The binder covered a helical surface of a DUF305 domain-containing protein from Methylobacteriaceae, where hydrophobic side chains lay among small hydroxyl groups and charged residues. The binder was a nanobody, numbered here sequentially along its chain rather than by an antibody scheme.

Target sequence: MVDRGYPLRRLRVKDYNDNDVRFIRGMIPHHEMAIRMASTEIVYGSNPWAKQLALSIKAAQKAEIDQMRAWLTQRGLSESGGGHSM

Starting nanobody: DVQLVESGGGLVQPGGSLRLSCAASGDTLSIDGTGWYRQAPGKQRELVATIPPLGRTDYADSVKGRFTISRDNAKNTVYLQMNSLRPEDTAVYYCNAIDVDVNNRKYDYWGQGTLVTVSS

In silico complex, binder last:
Amino acid sequence: MVDRGYPLRRLRVKDYNDNDVRFIRGMIPHHEMAIRMASTEIVYGSNPWAKQLALSIKAAQKAEIDQMRAWLTQRGLSESGGGHSM
Amino acid sequence: DVQLVESGGGLVQPGGSLRLSCAASGDTLSIDGTGWYRQAPGKQRELVATIPPLGRTDYADSVKGRFTISRDNAKNTVYLQMNSLRPEDTAVYYCNAIDVDVNNRKYDYWGQGTLVTVSS
């Protein structure tokens, strides 16, 4: 149903705000560092429990990065920062 | 899946230098380690250098002090700086990446190779 010909006064009536975008954009590189740490433990570590933890962390945080990137893409936002949502 | 593309090979005189590049694409976050191998005609493929995502590099004894492996994470690229080249360094150089899955299974990915010839 087309509303009464008035555009929404605030184009920011979206399912997100600037804080959400900053959180997602900031969390991706944070996860990437955690994955690098995990990958190094997987290859060079000797403790079975720590290596298994690293494998779990790598898998979980890689999936979260995929989700965070998809979240940005679905909203027409880039990872590198910009006023695209504006 | 991971794709690796090597570049930088060529003909160089003994004592010369070359820098090899290995550009990774695809599922690069799954990569747990990267390295360079080489294969001379009639010989088995041998390890040259390895680099973890974080931490210390490691080298074959035959190249220590002459070769340096490094990484640029922003470019998903690993480099092999080869100095003081000798005729015995002549080989096809291959980039390798490994991925260890949750069951501790190791998977290897290889590039197509880049030829280095050290000759007068």

In the starting design, CDR1 reached the target's Ser39, Lys58, Lys62 and Ile65. CDR2 lay along the target stretch from Met33 to Tyr44, and CDR3 met the target's Ile42, Val43, Leu55 and Lys58. Each step mutated the best design so far and was compared with it. All structures and effects described here were computed by a prediction model, not measured, and real binding may differ.

## Step 1: Position 30

Ser30Ala removed a hydroxyl from a CDR1 residue whose backbone hydrogen-bonded to target Lys58. Predicted affinity stayed about level, and the serine was retained. Alanine made the same backbone bond, which suggested that the hydroxyl contributed little.

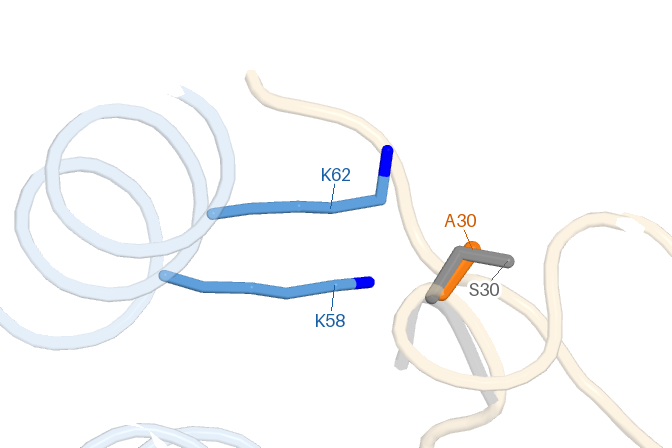
Ser30Ala is shown near target Lys58 and Lys62, with the old side chain gray, the new one orange and target residues blue. These views use one predicted model apiece and draw its polar contacts as dashes; the text goes by what most predictions agree on, which may be fewer bonds.

## Step 2: Positions 32 and 52

Asp32Leu + Pro52Tyr altered CDR1 and CDR2. Asp32 had formed a salt bridge with target Lys58, hydrogen-bonded to target Ser39 and packed against both and Ile42, while Pro52 had rested on target Tyr44. The pair was computed to be unfavorable, and no reliable binding pose emerged. Leucine could not replace the carboxylate's polar bonds, though the bulky tyrosine may also have interfered.

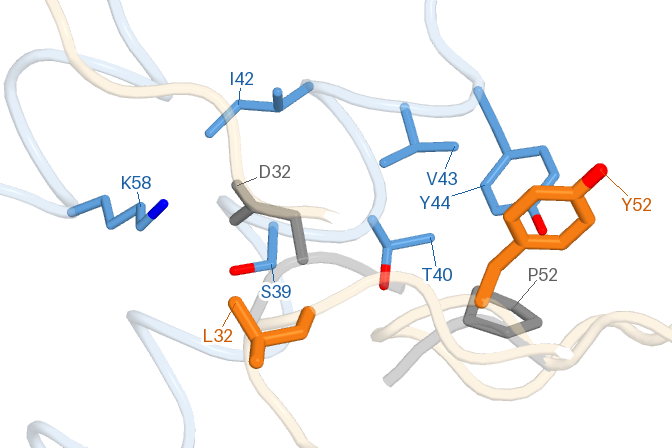
Asp32Leu + Pro52Tyr is overlaid on the earlier pose, beside target Ser39, Tyr44 and Lys58.

## Step 3: Positions 30 and 32

Ser30Glu + Asp32Gln moved a negative charge along CDR1, changing two residues that bonded to target Lys58. The variant was inferior by the score and could not be placed with confidence. One possible reading was that a nearby glutamate could not substitute for a well-positioned aspartate.

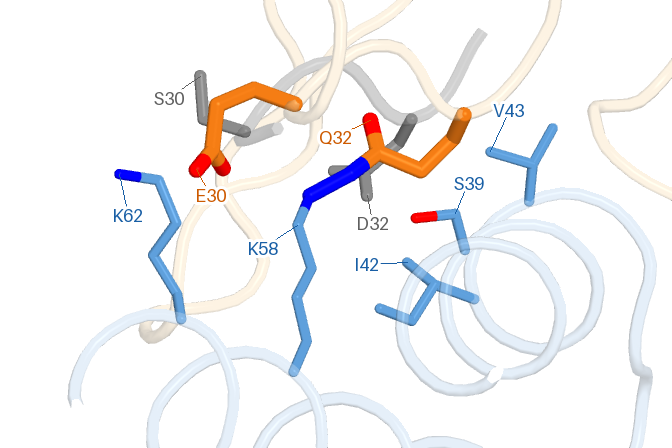
Ser30Glu + Asp32Gln is shown with target Ser39, Lys58 and Lys62.

## Step 4: Positions 52 and 100

Pro52Asp + Val100Tyr replaced the proline against target Tyr44 and a CDR3 valine that packed on target Ile42 and Leu55 and bonded through its backbone to target Lys58. Predicted affinity rose, and both mutations were carried forward.

Asp52 stayed against Tyr44 and added a hydrogen bond to target Thr40. Tyr100 kept the Ile42 and Lys58 contacts but left Leu55. Elsewhere, binder Leu54, Arg56 and Val102 gained contacts with target Thr40, Tyr44 and Gln52, respectively, while binder Leu29, Asp32 and Leu54 lost packing on target Lys62, Ile42 and Met33. The new hydrogen bonds plausibly helped, but neither mutation could be credited alone.

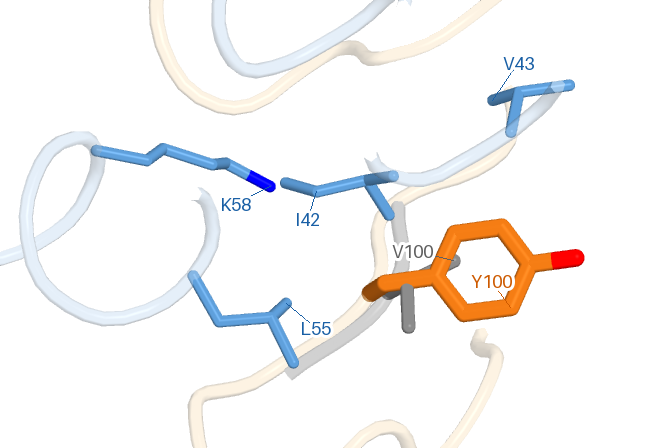
Val100Tyr is shown among target Ile42, Val43, Leu55 and Lys58.

## Step 5: Positions 53 and 54

Pro53Asp + Leu54Phe changed neighbors in CDR2. The proline had packed on target Arg36 and Ser39, and the leucine on target Arg36, Met37 and Thr40. Predicted affinity fell sharply, leaving no trustworthy pose. Losing proline's rigidity may have reshaped the loop, or the phenyl ring may have crowded the helix.

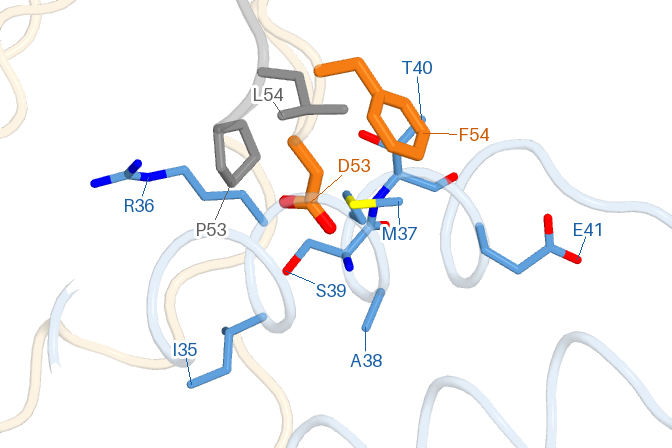
Pro53Asp + Leu54Phe is overlaid on the earlier pose, along target Arg36, Met37, Ser39 and Thr40.

## Step 6: Positions 30 and 54

Ser30Thr + Leu54Gln added a methyl group to the serine bonded to target Lys58 and made the leucine on target Arg36, Met37 and Thr40 polar. This design was superior by the score and became the best design so far.

Thr30 kept the backbone bond and now packed on target Lys58 and Lys62, and binder Leu29 regained Lys62. Gln54 still lay against Arg36 and Met37 while hydrogen-bonding to Thr40. Either change could have helped, since lysine offers a hydrocarbon stem for packing and threonine a hydroxyl for bonding.

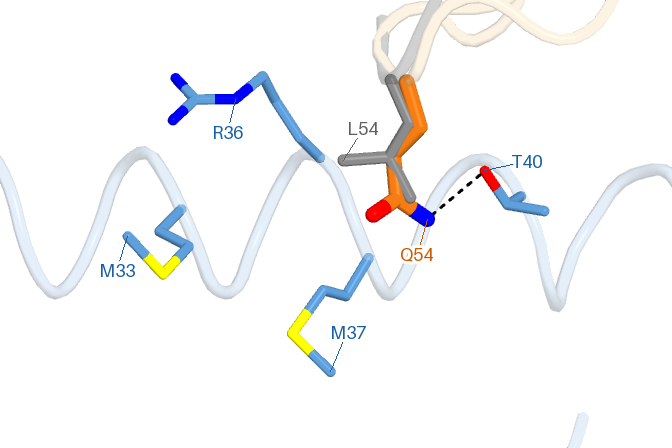
Leu54Gln is shown beside target Met33, Arg36, Met37 and Thr40.

## Step 7: Positions 29 and 32

Leu29Gln + Asp32Trp replaced a leucine lying on target Glu32, Lys62 and Ile65, along with the aspartate linking target Ser39 and Lys58. The result was computed to be strongly unfavorable, with no dependable placement. The pair gave up both a hydrophobic side chain and a carboxylate, and tryptophan may have been too large for the site.

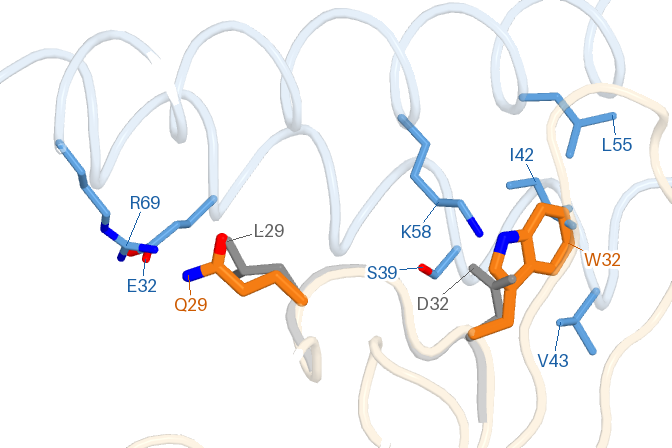
Leu29Gln + Asp32Trp is overlaid on the earlier pose, near target Glu32, Ser39 and Lys58.

## Step 8: Position 30

Thr30Gln lengthened the residue that packed on target Lys58 and Lys62 and bonded to Lys58 through its backbone. Predicted affinity fell. Glutamine made the same contacts, so they did not explain the loss, although a flexible side chain may have cost more to hold in place.

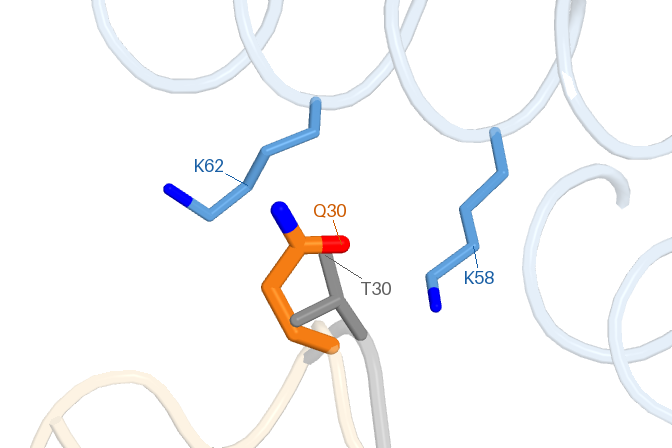
Thr30Gln is shown next to target Lys58 and Lys62.

## Step 9: Positions 31 and 52

Ile31Lys + Asp52Asn changed an isoleucine that only grazed target Ser39 and the aspartate contacting target Thr40 and Tyr44. By the score the variant was far inferior, and its pose was uncertain. Both mutations made the binder more positive, perhaps a poor match for a surface carrying arginine and lysines. Ile31 might also have supported its own loop.

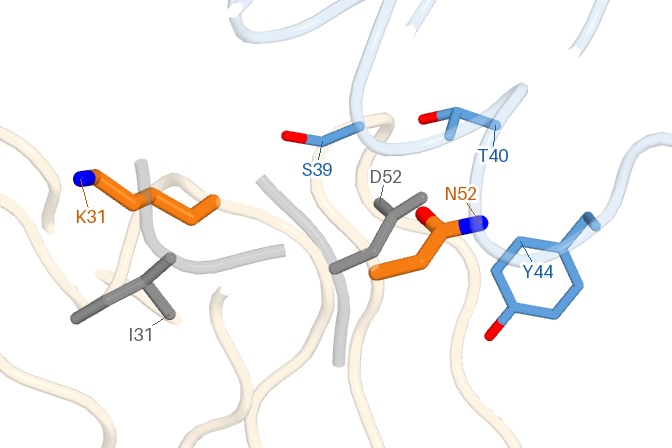
Ile31Lys + Asp52Asn is overlaid on the earlier pose, with target Ser39, Thr40 and Tyr44.

## Step 10: Positions 53 and 56

Pro53Val + Arg56Tyr exchanged the proline on target Arg36 and Ser39 and the arginine on target Tyr44. A steep fall in predicted affinity followed.

Tyr56 still packed on Tyr44, but Val53 reached only Ser39. Binder Asp52 switched its hydrogen bond from target Thr40 to Tyr44, binder Gln54 gained packing on Thr40, and binder Asp32 lost packing on target Ser39 and Lys58. These shifts suggested that CDR2 had settled differently and disturbed CDR1.

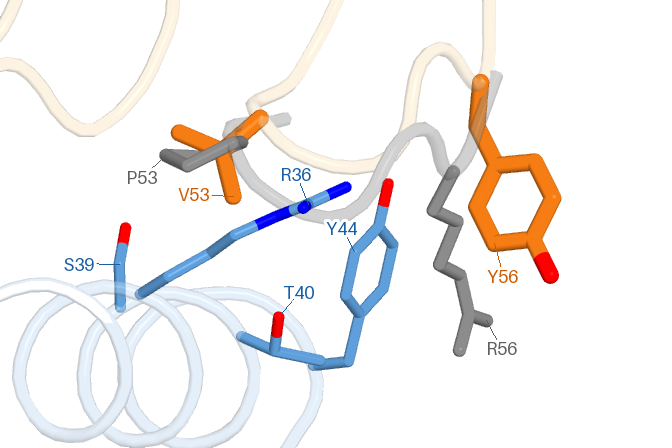
Pro53Val + Arg56Tyr is shown with target Arg36, Ser39, Thr40 and Tyr44.

## Step 11: Positions 32 and 53

Asp32Ser + Pro53Arg replaced the aspartate bonded to target Ser39 and Lys58 and the proline against target Arg36 and Ser39. The combination was computed to be highly unfavorable and yielded no convincing complex. Serine could not form the salt bridge, and the new arginine may have repelled Arg36.

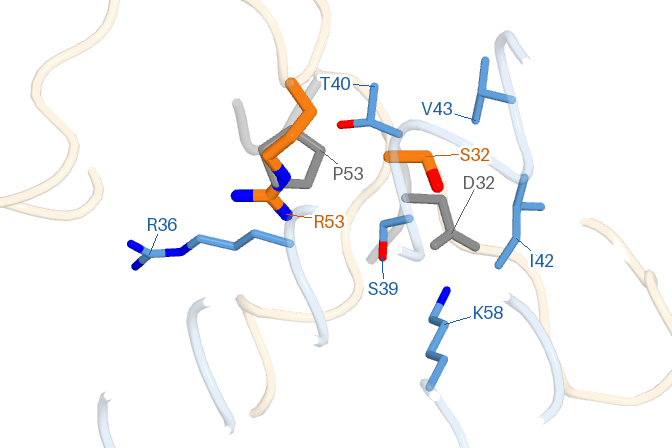
Asp32Ser + Pro53Arg is shown near target Arg36, Ser39 and Lys58.

## Step 12: Positions 32 and 58

Asp32Met + Asp58Leu made two binder aspartates hydrophobic. The first had bonded to target Ser39 and Lys58, and the second, in CDR2, to target Tyr44. Predicted affinity fell a long way, and the model found no secure pose. Every replacement of Asp32 had now accompanied a loss, pointing to its carboxylate, although it was never mutated alone.

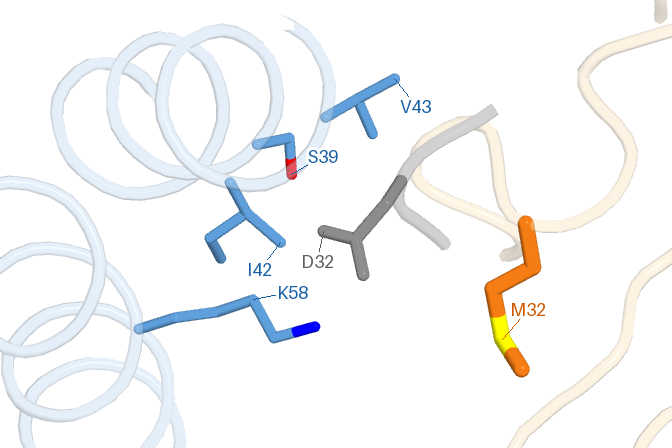
Asp32Met is overlaid on the earlier pose, among target Ser39, Ile42, Val43 and Lys58.

## Step 13: Position 52

Asp52Lys reversed the charge of the residue that hydrogen-bonded to target Thr40 and packed on target Tyr44. This single mutation was markedly inferior by the score.

The lysine lost the Thr40 bond and merely brushed target Val43 and Tyr44. Binder Pro53 gained contact with Val43, but binder Leu29 left target Ile65 and binder Asp32 lost packing on target Ser39 and Lys58. Since proline had been tolerated here, the long, positive side chain probably did harm beyond the missing bond.

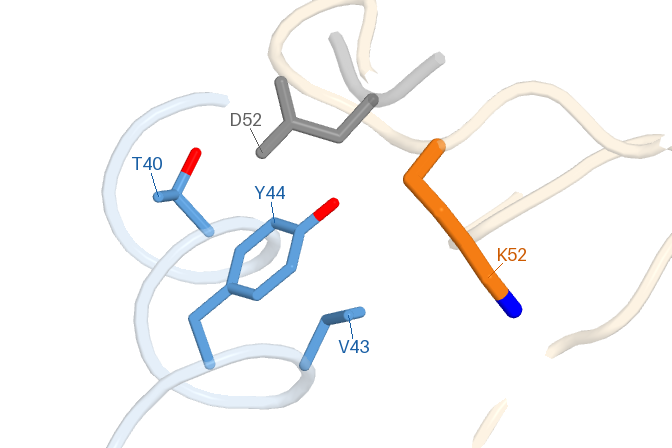
Asp52Lys is shown beside target Thr40, Val43 and Tyr44.

## Step 14: Positions 29 and 100

Leu29Ala + Tyr100Trp shortened the leucine on target Glu32, Lys62 and Ile65 and enlarged the ring on target Ile42. The pair was computed to be unfavorable. Ala29 reached only Lys62, whereas Trp100 preserved the Ile42 packing and the backbone bond to target Lys58. Lost packing at position 29 was the likelier cause, though it was not isolated.

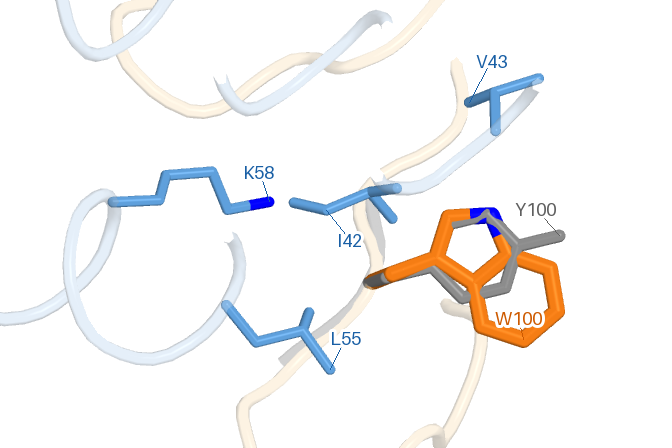
Tyr100Trp is shown among target Ile42, Val43, Leu55 and Lys58.

## Step 15: Position 33

Gly33Leu added a side chain at a CDR1 position that had made no lasting contact with the target. Predicted affinity rose, and the leucine was kept. It packed on target Val43, probably burying more of that hydrophobic side chain while leaving the neighboring polar bonds intact.

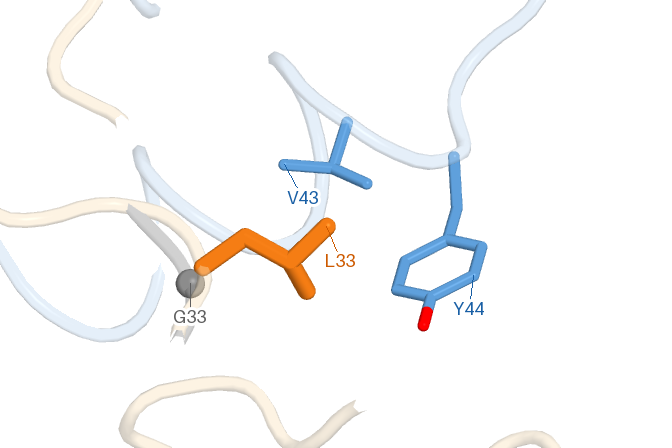
Gly33Leu is shown next to target Val43 and Tyr44.

## Step 16: Positions 58 and 106

Asp58Lys + Lys106Arg changed the binder aspartate hydrogen-bonded to target Tyr44 and a CDR3 lysine with no regular target contact. The variant was roughly equal by the score and was not adopted. The binder's new Lys58 packed on Tyr44, perhaps offsetting the lost bond, and Arg106 likewise made no lasting contact.

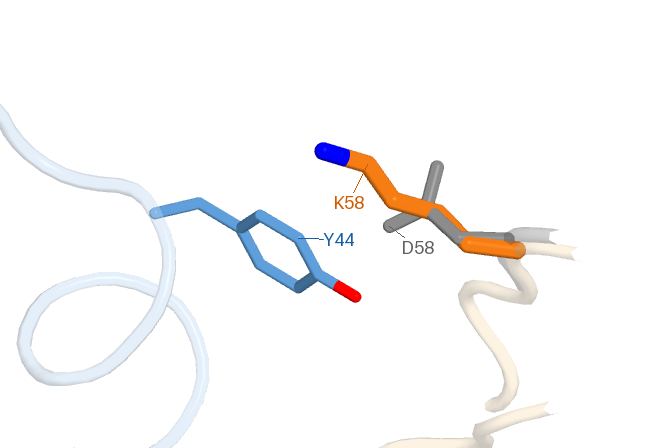
The binder's Asp58Lys is shown with target Tyr44.

## Step 17: Positions 58 and 104

Asp58Lys + Asn104Gly again replaced the aspartate bonded to target Tyr44, now with a CDR3 asparagine that packed on target Leu55. Predicted affinity hardly moved, so the best design so far stood. The lysine again lay on Tyr44, and the glycine scarcely reached Leu55. Neither original side chain appeared essential, which further implicated Asp32Met in step 12.

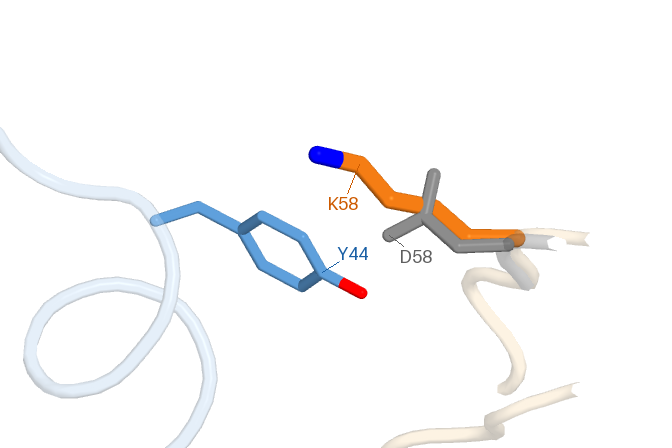
The binder's Asp58Lys, from this pair of mutations, is shown beside target Tyr44.

## Step 18: Positions 54 and 99

Gln54Thr + Asp99Thr replaced the glutamine contacting target Arg36, Met37 and Thr40 and a CDR3 aspartate salt-bridged to target Lys58. The variant was inferior by the score. Thr54 kept the Arg36 packing and Thr40 bond but no longer reached Met37. Thr99 made no stable contact, and binder Thr30 lost its packing on Lys58. Either the missing salt bridge or the shorter reach could have been responsible.

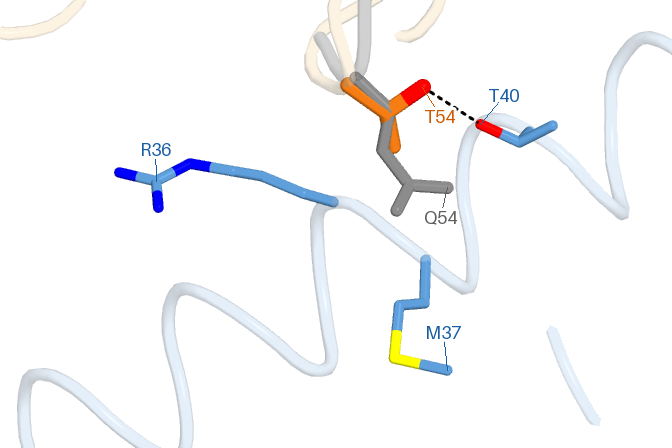
Gln54Thr is shown with target Arg36, Met37 and Thr40.

## What the target wanted

The best design overall came from step 15 and carried Ser30Thr + Gly33Leu + Pro52Asp + Leu54Gln + Val100Tyr. It was far superior to the start by the score, and its interface was predicted with confidence.

Final nanobody: DVQLVESGGGLVQPGGSLRLSCAASGDTLTIDLTGWYRQAPGKQRELVATIDPQGRTDYADSVKGRFTISRDNAKNTVYLQMNSLRPEDTAVYYCNAIDYDVNNRKYDYWGQGTLVTVSS

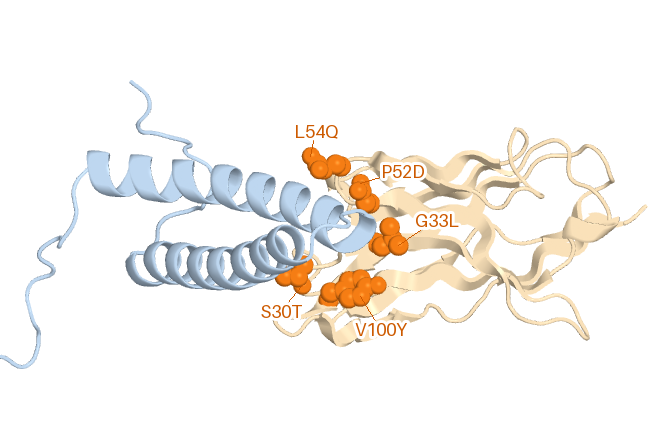
The final complex is shown with the target pale blue, the binder pale orange and the side chains that differ from the start as orange spheres.

The predictions favored carboxylates facing the target's lysines. Binder Asp32 and Asp99 both paired with target Lys58, with Asp32 also bonding to target Ser39. Binder Asp27, never varied, paired with target Lys62. In CDR2, the favored arrangement was a short, acidic Asp52 and a longer, polar Gln54 bonding to target Thr40, with a rigid Pro53 between them.

Around these bonds, the predictions favored well-fitted packing: binder Leu29 against target Ile65, a compact Thr30 against the lysine stems, and Tyr100 on target Ile42. Binder Leu33 on target Val43 was the only gain traced to a single mutation. Binder positions 58, 104 and 106 appeared tolerant of the changes tried.

The clearest things to avoid were lysine at binder position 52 and glutamine at position 30, each computed to be unfavorable on its own. Replacing binder Asp32, Pro53 or Leu29 also consistently accompanied lower predicted affinity, though that evidence came only from paired mutations.